Reading a Designed Mini-Binder Against H/ACA Ribonucleoprotein Complex Subunit 2

The target is H/ACA ribonucleoprotein complex subunit 2, a eukaryotic protein that belongs to the RNA-protein particles that guide pseudouridylation of RNA. The binder is a 72-residue minibinder built from three helices. Everything here about structure and binding is inferred by computation, not observed in an experiment.

Target sequence: MEVDTEPAAVERALLTSPLAHPLAEDKLTKKALKVVKKAAKKRHVKRGVREVVKALRKGEKGVVIIAGDISPMDVISHLPVLCEDHSVPYCFVPSKEDLGAAGRTKRPTSCVMIVPGGGQRKSEDTSDYQEGYDECRKAMAKLNAAMTV

Starting binder sequence: SDEGLSEEEKRRRRRRELAKILYDLVEKGDEEGIREKVKEYYKRLMKRYLKYVKENYSEKVYEAYKKKFEAQ

In silico complex, binder last:
Amino acid sequence: MEVDTEPAAVERALLTSPLAHPLAEDKLTKKALKVVKKAAKKRHVKRGVREVVKALRKGEKGVVIIAGDISPMDVISHLPVLCEDHSVPYCFVPSKEDLGAAGRTKRPTSCVMIVPGGGQRKSEDTSDYQEGYDECRKAMAKLNAAMTV
Amino acid sequence: SDEGLSEEEKRRRRRRELAKILYDLVEKGDEEGIREKVKEYYKRLMKRYLKYVKENYSEKVYEAYKKKFEAQ
């Protein structure tokens, strides 16, 4: 059972953007941030809306994690559409501060894309995070399939 | 034409068309244009997510999400 307790789920509903769906439950959030942290050490991440959009446009594969407390929501409102168009799994996590910290920055971060191996032309080692990444990717893809519009 | 397409194929075409427009708007920095073009997408998404919440969470959680979406 991957759902949060009722009080935690209600609190998250009230504190996150109406656009921030699918929102990862606590377990997936923790795992995703852990993978971001490991991938960021190897510079296998793209940070921020502009870099993520560029990567998607170029056909990079990976997963995208979006902060669910971004205001105004216009900053990230296009990302779910672009991810879906490129078959890139994505989810929202509750805190831009936590996402920034996992991505190895002191600033809040609106989104991060994990690009395993550093991208299409690099194929660098991923063994430090591959298993966690695969688990997150599968969980995100399942959520995305349930939300298809 | 959409005639004869599965629902999944119709959704994919709709997404592709929207994505093309959004890429252009993002490059221009046209935040208002982005907001207008994603409105219908988010109406559909919110409806699907409310169904998901109703099936996977308690009524109390469902009502919280419903209120949140209706405030939009």

The site on the target combines helical surfaces with loops. One patch holds His78, Val81 and Leu82, with the acidic residues Asp74, Glu84 and Asp85 around it. Another is the chain's end, from Leu143 to Val149. A third runs from Glu6 through Ala13 to the loop around Pro18 and His21. In the starting model, binder helix 1 lies on the first patch, helix 2 crosses between the first two and reaches the loop, and helix 3 covers the third. Each variant below is built on the incumbent, the best design so far.

1. The first mutation is Leu45→Lys, in the middle of binder helix 2, where the leucine packs on the target's Val149. The Leu45→Lys variant is predicted to show much stronger binding than the incumbent, so it becomes the new incumbent. In the model, Lys45 still packs on target Val149, adds Met147, forms a salt bridge with the target's Glu84 and hydrogen-bonds to the backbone of Met147. The likely reason is that a long, positively charged side chain can satisfy an acidic partner while its carbon chain keeps the greasy contact.

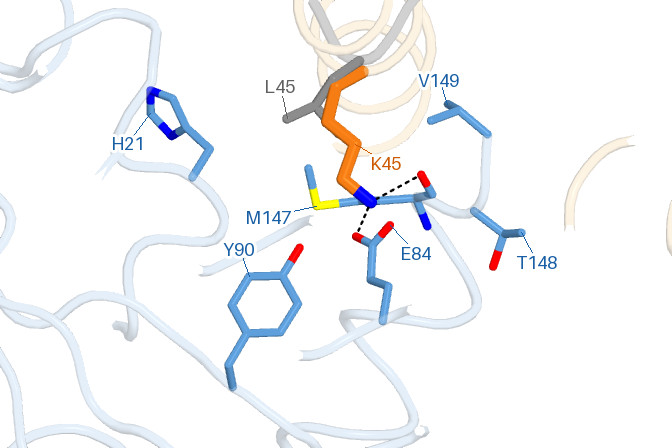
Leu45→Lys in close-up, with the old side chain gray, the new one orange and target residues His21, Glu84, Tyr90, Met147, Thr148 and Val149 blue. Throughout, dashed lines are the polar contacts of just the one model drawn; only those that persist from model to model count as bonds in the text.

2. Next comes Arg44→Ile/Lys45→Ser/Lys60→Glu. Arg44 packs on target Val149, Lys45 holds the contacts just described, and Lys60, in helix 3, packs on the target's Glu6. Summary for this variant: a large predicted setback, and the incumbent stays. Ile44 still packs on Val149, but Ser45 keeps only Met147 and a hydrogen bond to the backbone of Ala146, Glu60 has no steady partner, and the whole pose shifts. Losing the charge pair with target Glu84 probably contributes, though three mutations came together.

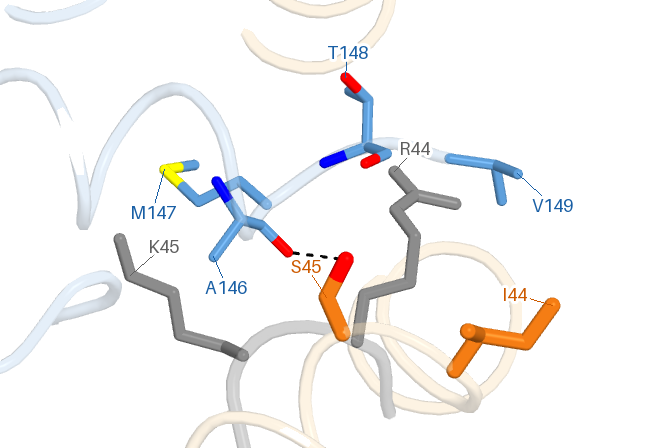
Lys45→Ser and Arg44→Ile in close-up, the old binder laid onto the new pose, with target residues Ala146, Met147, Thr148 and Val149.

3. Phe69→Tyr sits near the end of helix 3, where the phenylalanine packs on the target's Pro18 and His21. Logged against the incumbent, this variant is predicted to be equivalent, and it is not carried forward. Tyr69 keeps both packing contacts and adds a hydrogen bond to target His21. The two aromatic rings are nearly the same size, which may be why so little changes.

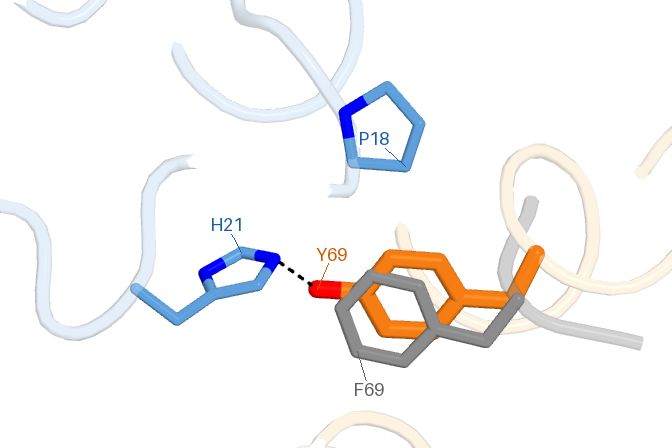
Phe69→Tyr in close-up, with target residues Pro18 and His21.

4. Leu22→Ala/Arg35→Ala/Arg48→Lys touches two helices. Leu22 packs on the target's His78 and Val81, Arg35 forms a salt bridge with Asp74, and Arg48 packs on Met147 and Val149 while hydrogen-bonding to the backbone of Ala146. The variant is predicted to show weaker binding than the incumbent, which stays. Ala22 makes only slight contact with target His78 and Leu82, and Ala35 packs on Asp74 without a charge to offer. Lys48 stays well engaged, hydrogen-bonding to the backbone of Ala145 and Thr148. The two shortened side chains are the likelier cause, but this variant cannot divide the loss.

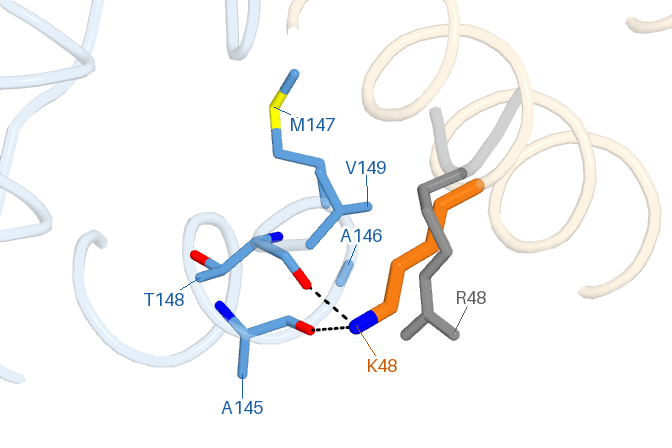
Arg48→Lys in close-up, from the triple variant, with target residues Ala145, Ala146, Met147, Thr148 and Val149.

5. Lys60→Glu is now tried alone, replacing the lysine that packs on target Glu6. Summary for Lys60→Glu: a neutral change, by prediction, and the incumbent stays. Glu60 packs on the target's Val10 instead, while the backbone of binder Ser58 hydrogen-bonds to Glu6. Like charges would be expected to repel here, so turning away from Glu6 may limit the cost. The result also makes Glu60 an unlikely sole cause of the drop in the second variant.

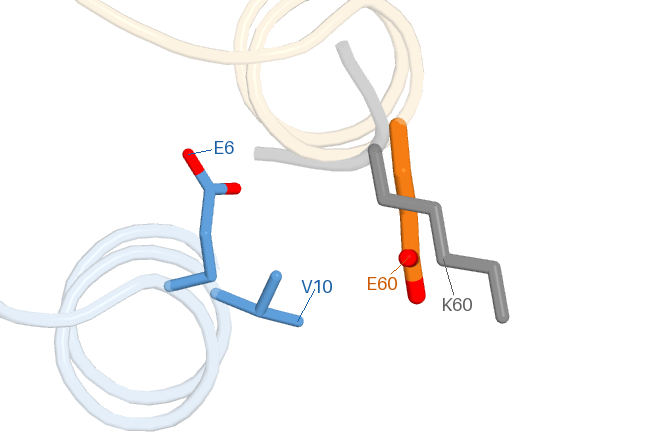
Lys60→Glu in close-up, with target residues Glu6 and Val10.

6. Arg48→Lys also gets its own test, at the helix 2 position that packs on target Met147 and Val149 and hydrogen-bonds to the backbone of Ala146. Logged against the incumbent, it is predicted to be equivalent, and the arginine stays. Lys48 keeps the packing and moves its hydrogen bond to the backbone of target Thr148. Both side chains are long and positively charged, which probably makes them interchangeable here.

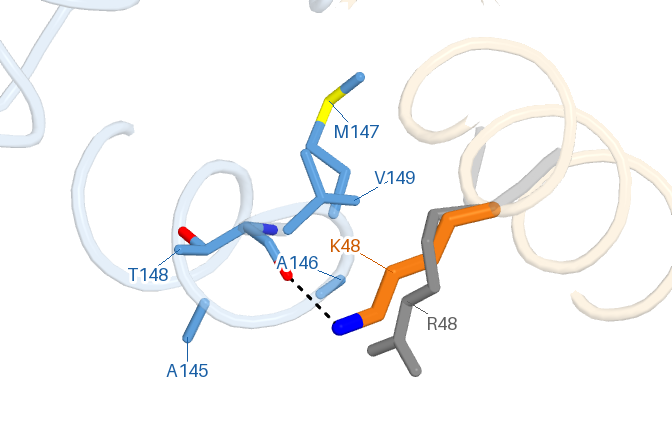
Arg48→Lys in close-up, as a single mutation, with target residues Ala145, Ala146, Met147, Thr148 and Val149.

7. Tyr42→Gln changes a helix 2 residue that packs on the target's Leu19 and Ser77 and hydrogen-bonds to the backbone of Ser77. The variant is predicted to show binding on par with the incumbent, which is kept. Gln42 still packs on Leu19 and still makes the backbone hydrogen bond, losing only the packing on Ser77. A polar side chain seems able to replace the tyrosine because it preserves that hydrogen bond.

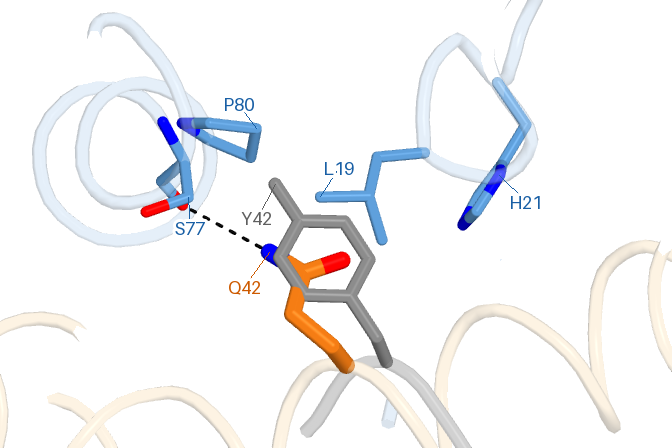
Tyr42→Gln in close-up, with target residues Leu19, His21, Ser77 and Pro80.

8. Ala19→Gln enlarges a small helix 1 residue that packs on target Asp85. Summary for Ala19→Gln: a large setback, as predicted, and the incumbent stays. The modelled contacts don't explain it, since Gln19 keeps packing on Asp85 and gains hydrogen bonds to both Asp85 and His86 of the target. One possibility is that the extra bulk strains a tight spot.

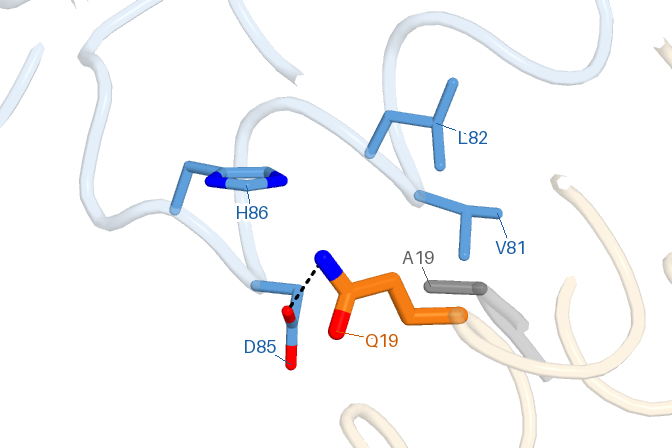
Ala19→Gln in close-up, with target residues Val81, Leu82, Asp85 and His86.

9. Tyr42→His/Tyr57→Gln/Phe69→Tyr comes as a set. Tyr42 and Phe69 make the contacts already described, and Tyr57, in the loop before helix 3, packs on the target's Val3 and hydrogen-bonds to Glu25. Logged against the incumbent, the variant is predicted to be better, and all three mutations are carried forward. His42 keeps Leu19 and the hydrogen bond to the backbone of Ser77, Tyr69 packs on Pro18 and hydrogen-bonds to His21, and Gln57 has only faint contact with target Ala9 and Glu25. The contacts do not show which mutation, or which combination, brings the gain.

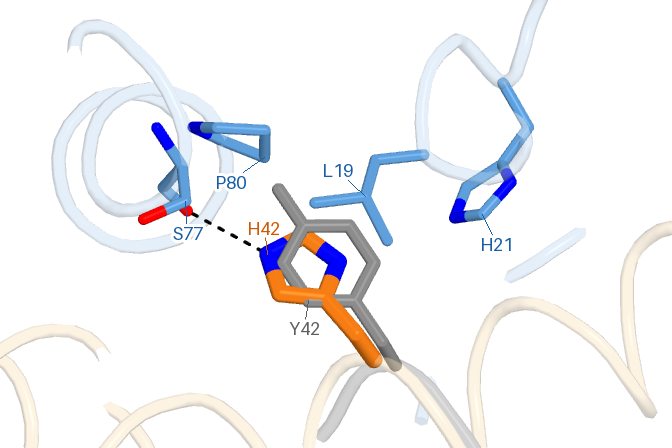
Tyr42→His in close-up, with target residues Leu19, His21, Ser77 and Pro80.

10. Lys45→Phe returns to the centre of helix 2. In the incumbent, Lys45 packs on the target's His21, Met147 and Val149, pairs with Glu84 and hydrogen-bonds to the backbone of Met147. The variant is predicted to show much weaker binding than the incumbent, which stays. Phe45 retains all three packing contacts but neither polar one. That suggests the charge and hydrogen bonding matter here beyond simple packing.

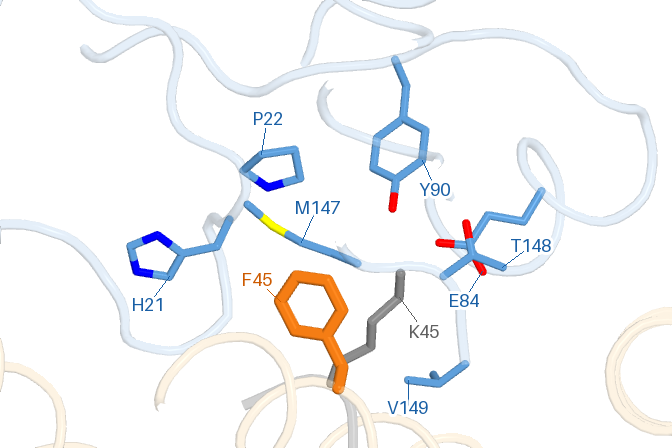
Lys45→Phe in close-up, with target residues His21, Pro22, Glu84, Tyr90, Met147, Thr148 and Val149.

11. Arg14→Gln/Leu22→Gln/Tyr41→Phe spans helices 1 and 2. Arg14 has only a marginal contact with target Val149. Leu22 packs on His78 and Val81, and Tyr41 packs on Pro80, Val81 and Val149 while hydrogen-bonding to Glu84. Summary for this variant: a large predicted setback, with the incumbent unchanged. The model no longer settles on a reliable placement, so there are no new contacts to interpret. Placing a polar glutamine where leucine met a greasy surface may hurt, but the three effects cannot be separated.

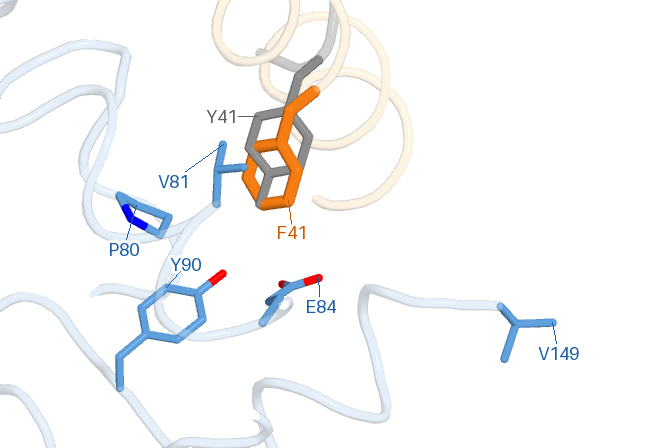
Tyr41→Phe in close-up, with target residues Pro80, Val81, Glu84, Tyr90 and Val149.

12. Ala19→Leu/Arg48→Met/Tyr65→Phe replaces Ala19, which packs on target Asp85, Arg48, with its packing and backbone hydrogen bond, and Tyr65, which packs on Ala13 from helix 3. Logged against the incumbent, the variant is predicted to be worse, and it is dropped. Leu19 reaches the target's Val81, Leu82 and Asp85, Met48 packs on Met147, Thr148 and Val149 without a hydrogen bond, and Phe65 packs on Ala13 and Leu23. Meanwhile, binder Leu22 and Tyr23 lose contacts nearby, perhaps because the larger residue 19 crowds them.

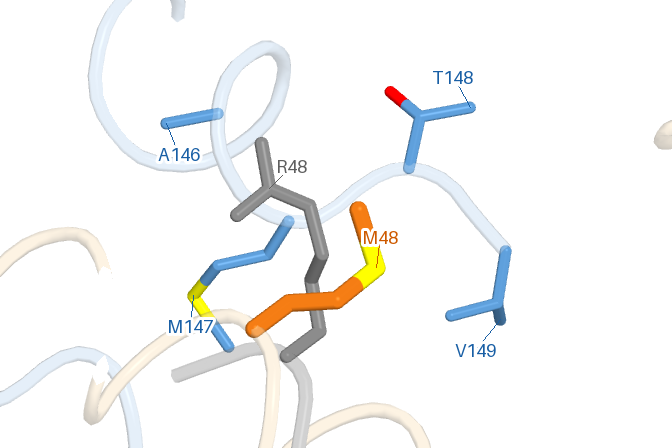
Arg48→Met in close-up, with target residues Ala146, Met147, Thr148 and Val149.

13. Lys68→Val alters a helix 3 lysine that packs on the target's Ala13, Ser17 and Pro18 and hydrogen-bonds to Thr16 and to the backbone of Ala13, Thr16 and Ser17. The variant is predicted to show weaker binding than the incumbent, which stays. Val68 packs on target Leu14 and Pro18 only. A short, nonpolar side chain cannot replace those hydrogen bonds, the likeliest reason for the loss.

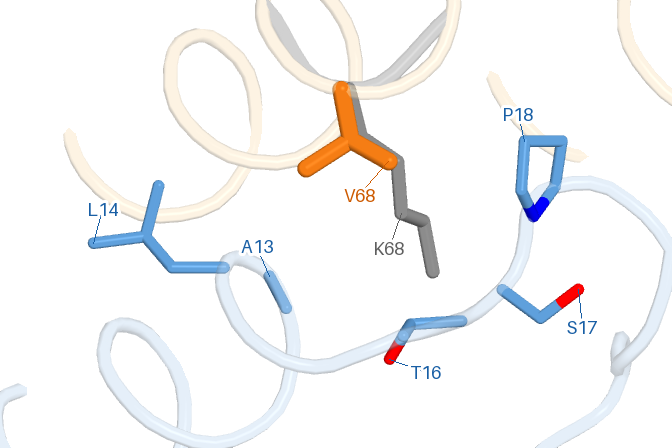
Lys68→Val in close-up, with target residues Ala13, Leu14, Thr16, Ser17 and Pro18.

14. Glu8→His/Ala19→Phe/Val26→Ser lies entirely in helix 1. Glu8 makes slight contact with target Thr148, Ala19 packs on Asp85, and Val26 packs on His78. Summary for this variant: a large setback in the predictions, and the incumbent holds. No dependable pose emerges, so the new side chains cannot be assigned contacts. The big aromatic ring at position 19 is a plausible problem, but not an isolated one.

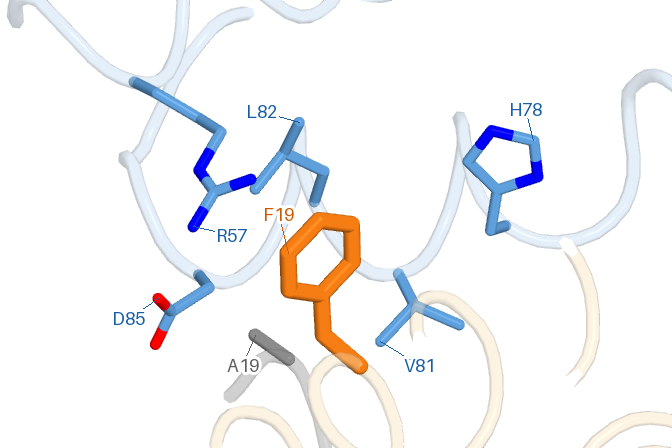
Ala19→Phe in close-up, with target residues Arg57, His78, Val81, Leu82 and Asp85.

15. Ala19→Ile/His42→Leu/Tyr69→Thr changes one residue in each helix: Ala19 on target Asp85, His42 on Leu19 with its hydrogen bond to the backbone of Ser77, and Tyr69 on Pro18 with its hydrogen bond to His21. Logged against the incumbent, the variant is predicted to be far worse, and nothing is carried forward. Ile19 packs on the target's Val81, Leu82 and Asp85, Leu42 packs on Leu19 and Ser77 but loses the hydrogen bond, and Thr69 scarcely meets Pro18. Binder Arg16 also loses its salt bridge with Asp85. Lost polar contacts probably contribute, in shares this variant cannot reveal.

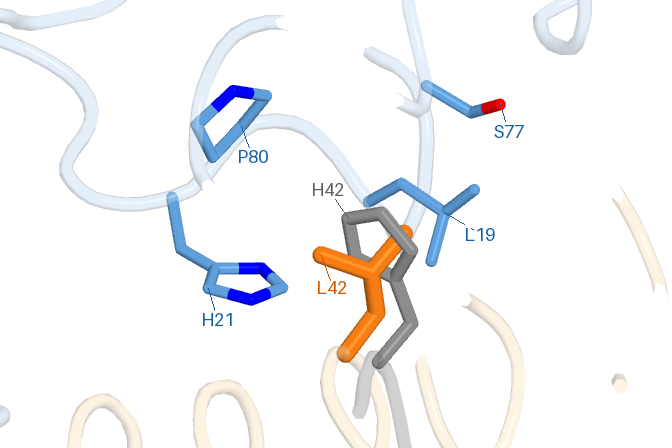
His42→Leu in close-up, with target residues Leu19, His21, Ser77 and Pro80.

16. Tyr69→Thr is then tested by itself, removing the ring that packs on target Pro18 and the hydrogen bond to His21. The variant is predicted to show weaker binding than the incumbent, so the tyrosine stays. Thr69 has no lasting contact with the target. It is probably too small to replace the aromatic ring, and it may account for part of the previous drop.

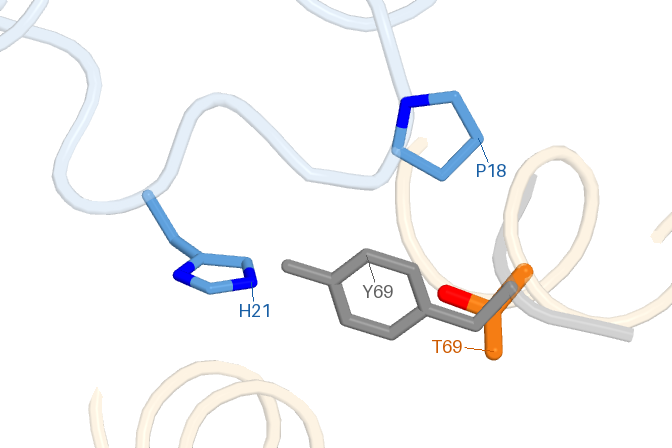
Tyr69→Thr in close-up, with target residues Pro18 and His21.

17. Lys60→Leu revisits the helix 3 position that packs on target Glu6. Summary for Lys60→Leu: a neutral change, by prediction, and the lysine is retained. Leu60 packs on Glu6 as well. Since the modelled lysine forms no salt bridge there, little charge interaction may be lost.

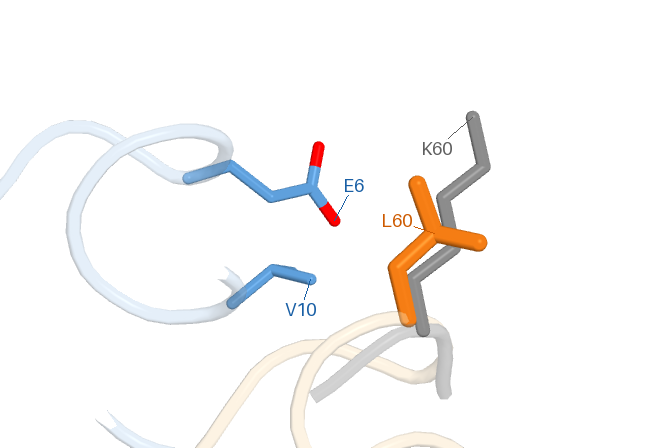
Lys60→Leu in close-up, with target residues Glu6 and Val10.

18. Val26→Ile/Met46→Gln/Ala64→Val changes one residue in each helix. Val26 packs on the target's His78, Met46 on His21, and Ala64 on Leu14. Logged against the incumbent, the variant is predicted to be better, and all three mutations are carried forward. Ile26 still packs on His78, Gln46 hydrogen-bonds to the backbone of Pro18, and Val64 packs on both Ala13 and Leu14. Slightly fuller packing and a new polar contact may help, but no variant separates them.

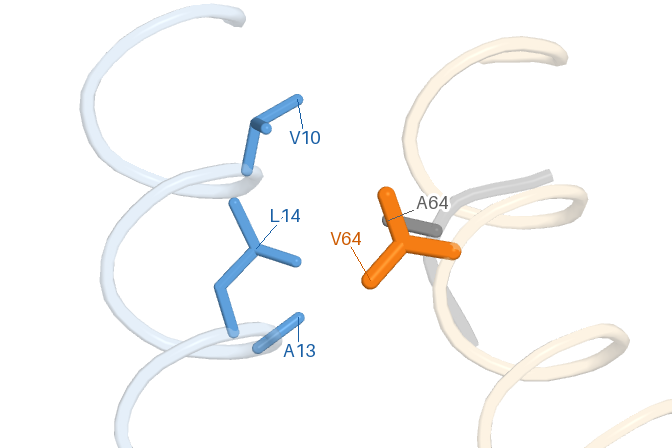
Ala64→Val in close-up, with target residues Val10, Ala13 and Leu14.

The overall best is this last variant. It carries Leu45→Lys, Tyr42→His, Tyr57→Gln, Phe69→Tyr, Val26→Ile, Met46→Gln and Ala64→Val, and is predicted to bind far better than the starting design.

Final binder sequence: SDEGLSEEEKRRRRRRELAKILYDLIEKGDEEGIREKVKEYHKRKQKRYLKYVKENQSEKVYEVYKKKYEAQ

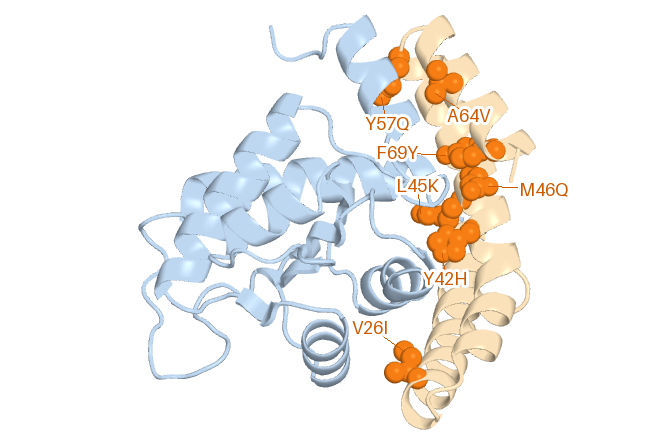
The whole final complex, target pale blue and binder pale orange, with the side chains that differ from the start as orange spheres.

What does this target want from a binder? The clearest preference is at binder position 45, where the predictions favor lysine: it can pair with the target's Glu84, hydrogen-bond to the backbone of Met147 and still pack beside Val149. Leucine and phenylalanine there are both predicted to fare much worse, and serine is too, though in a combination.

Helix 3 needs a long side chain capable of hydrogen bonding at position 68, facing the loop from Ala13 to Pro18, and an aromatic one at 69, against Pro18. Valine at 68 and threonine at 69 are each predicted to be worse on their own. At 69, phenylalanine and tyrosine look equivalent when compared directly.

Position 19, beside target Asp85, is best left as alanine. Glutamine is strongly disfavored alone, and leucine, isoleucine and phenylalanine all appear in losing combinations. Leucine at 22, against His78 and Val81, and arginine at 35, paired with Asp74, also look worth keeping, but that evidence comes only from combined changes.

Other positions are more forgiving. Position 48 accepts arginine or lysine, position 60 accepts lysine, glutamate or leucine, and position 42 tolerates polar side chains that can reach the backbone of Ser77. Isoleucine at 26, glutamine at 46 and valine at 64 are favored as a set, with their separate contributions unknown. Overall, the predictions favor matching the target's acidic residues with positive charge, keeping hydrogen bonds to its exposed backbone, and avoiding added bulk where helix 1 runs close to Asp85.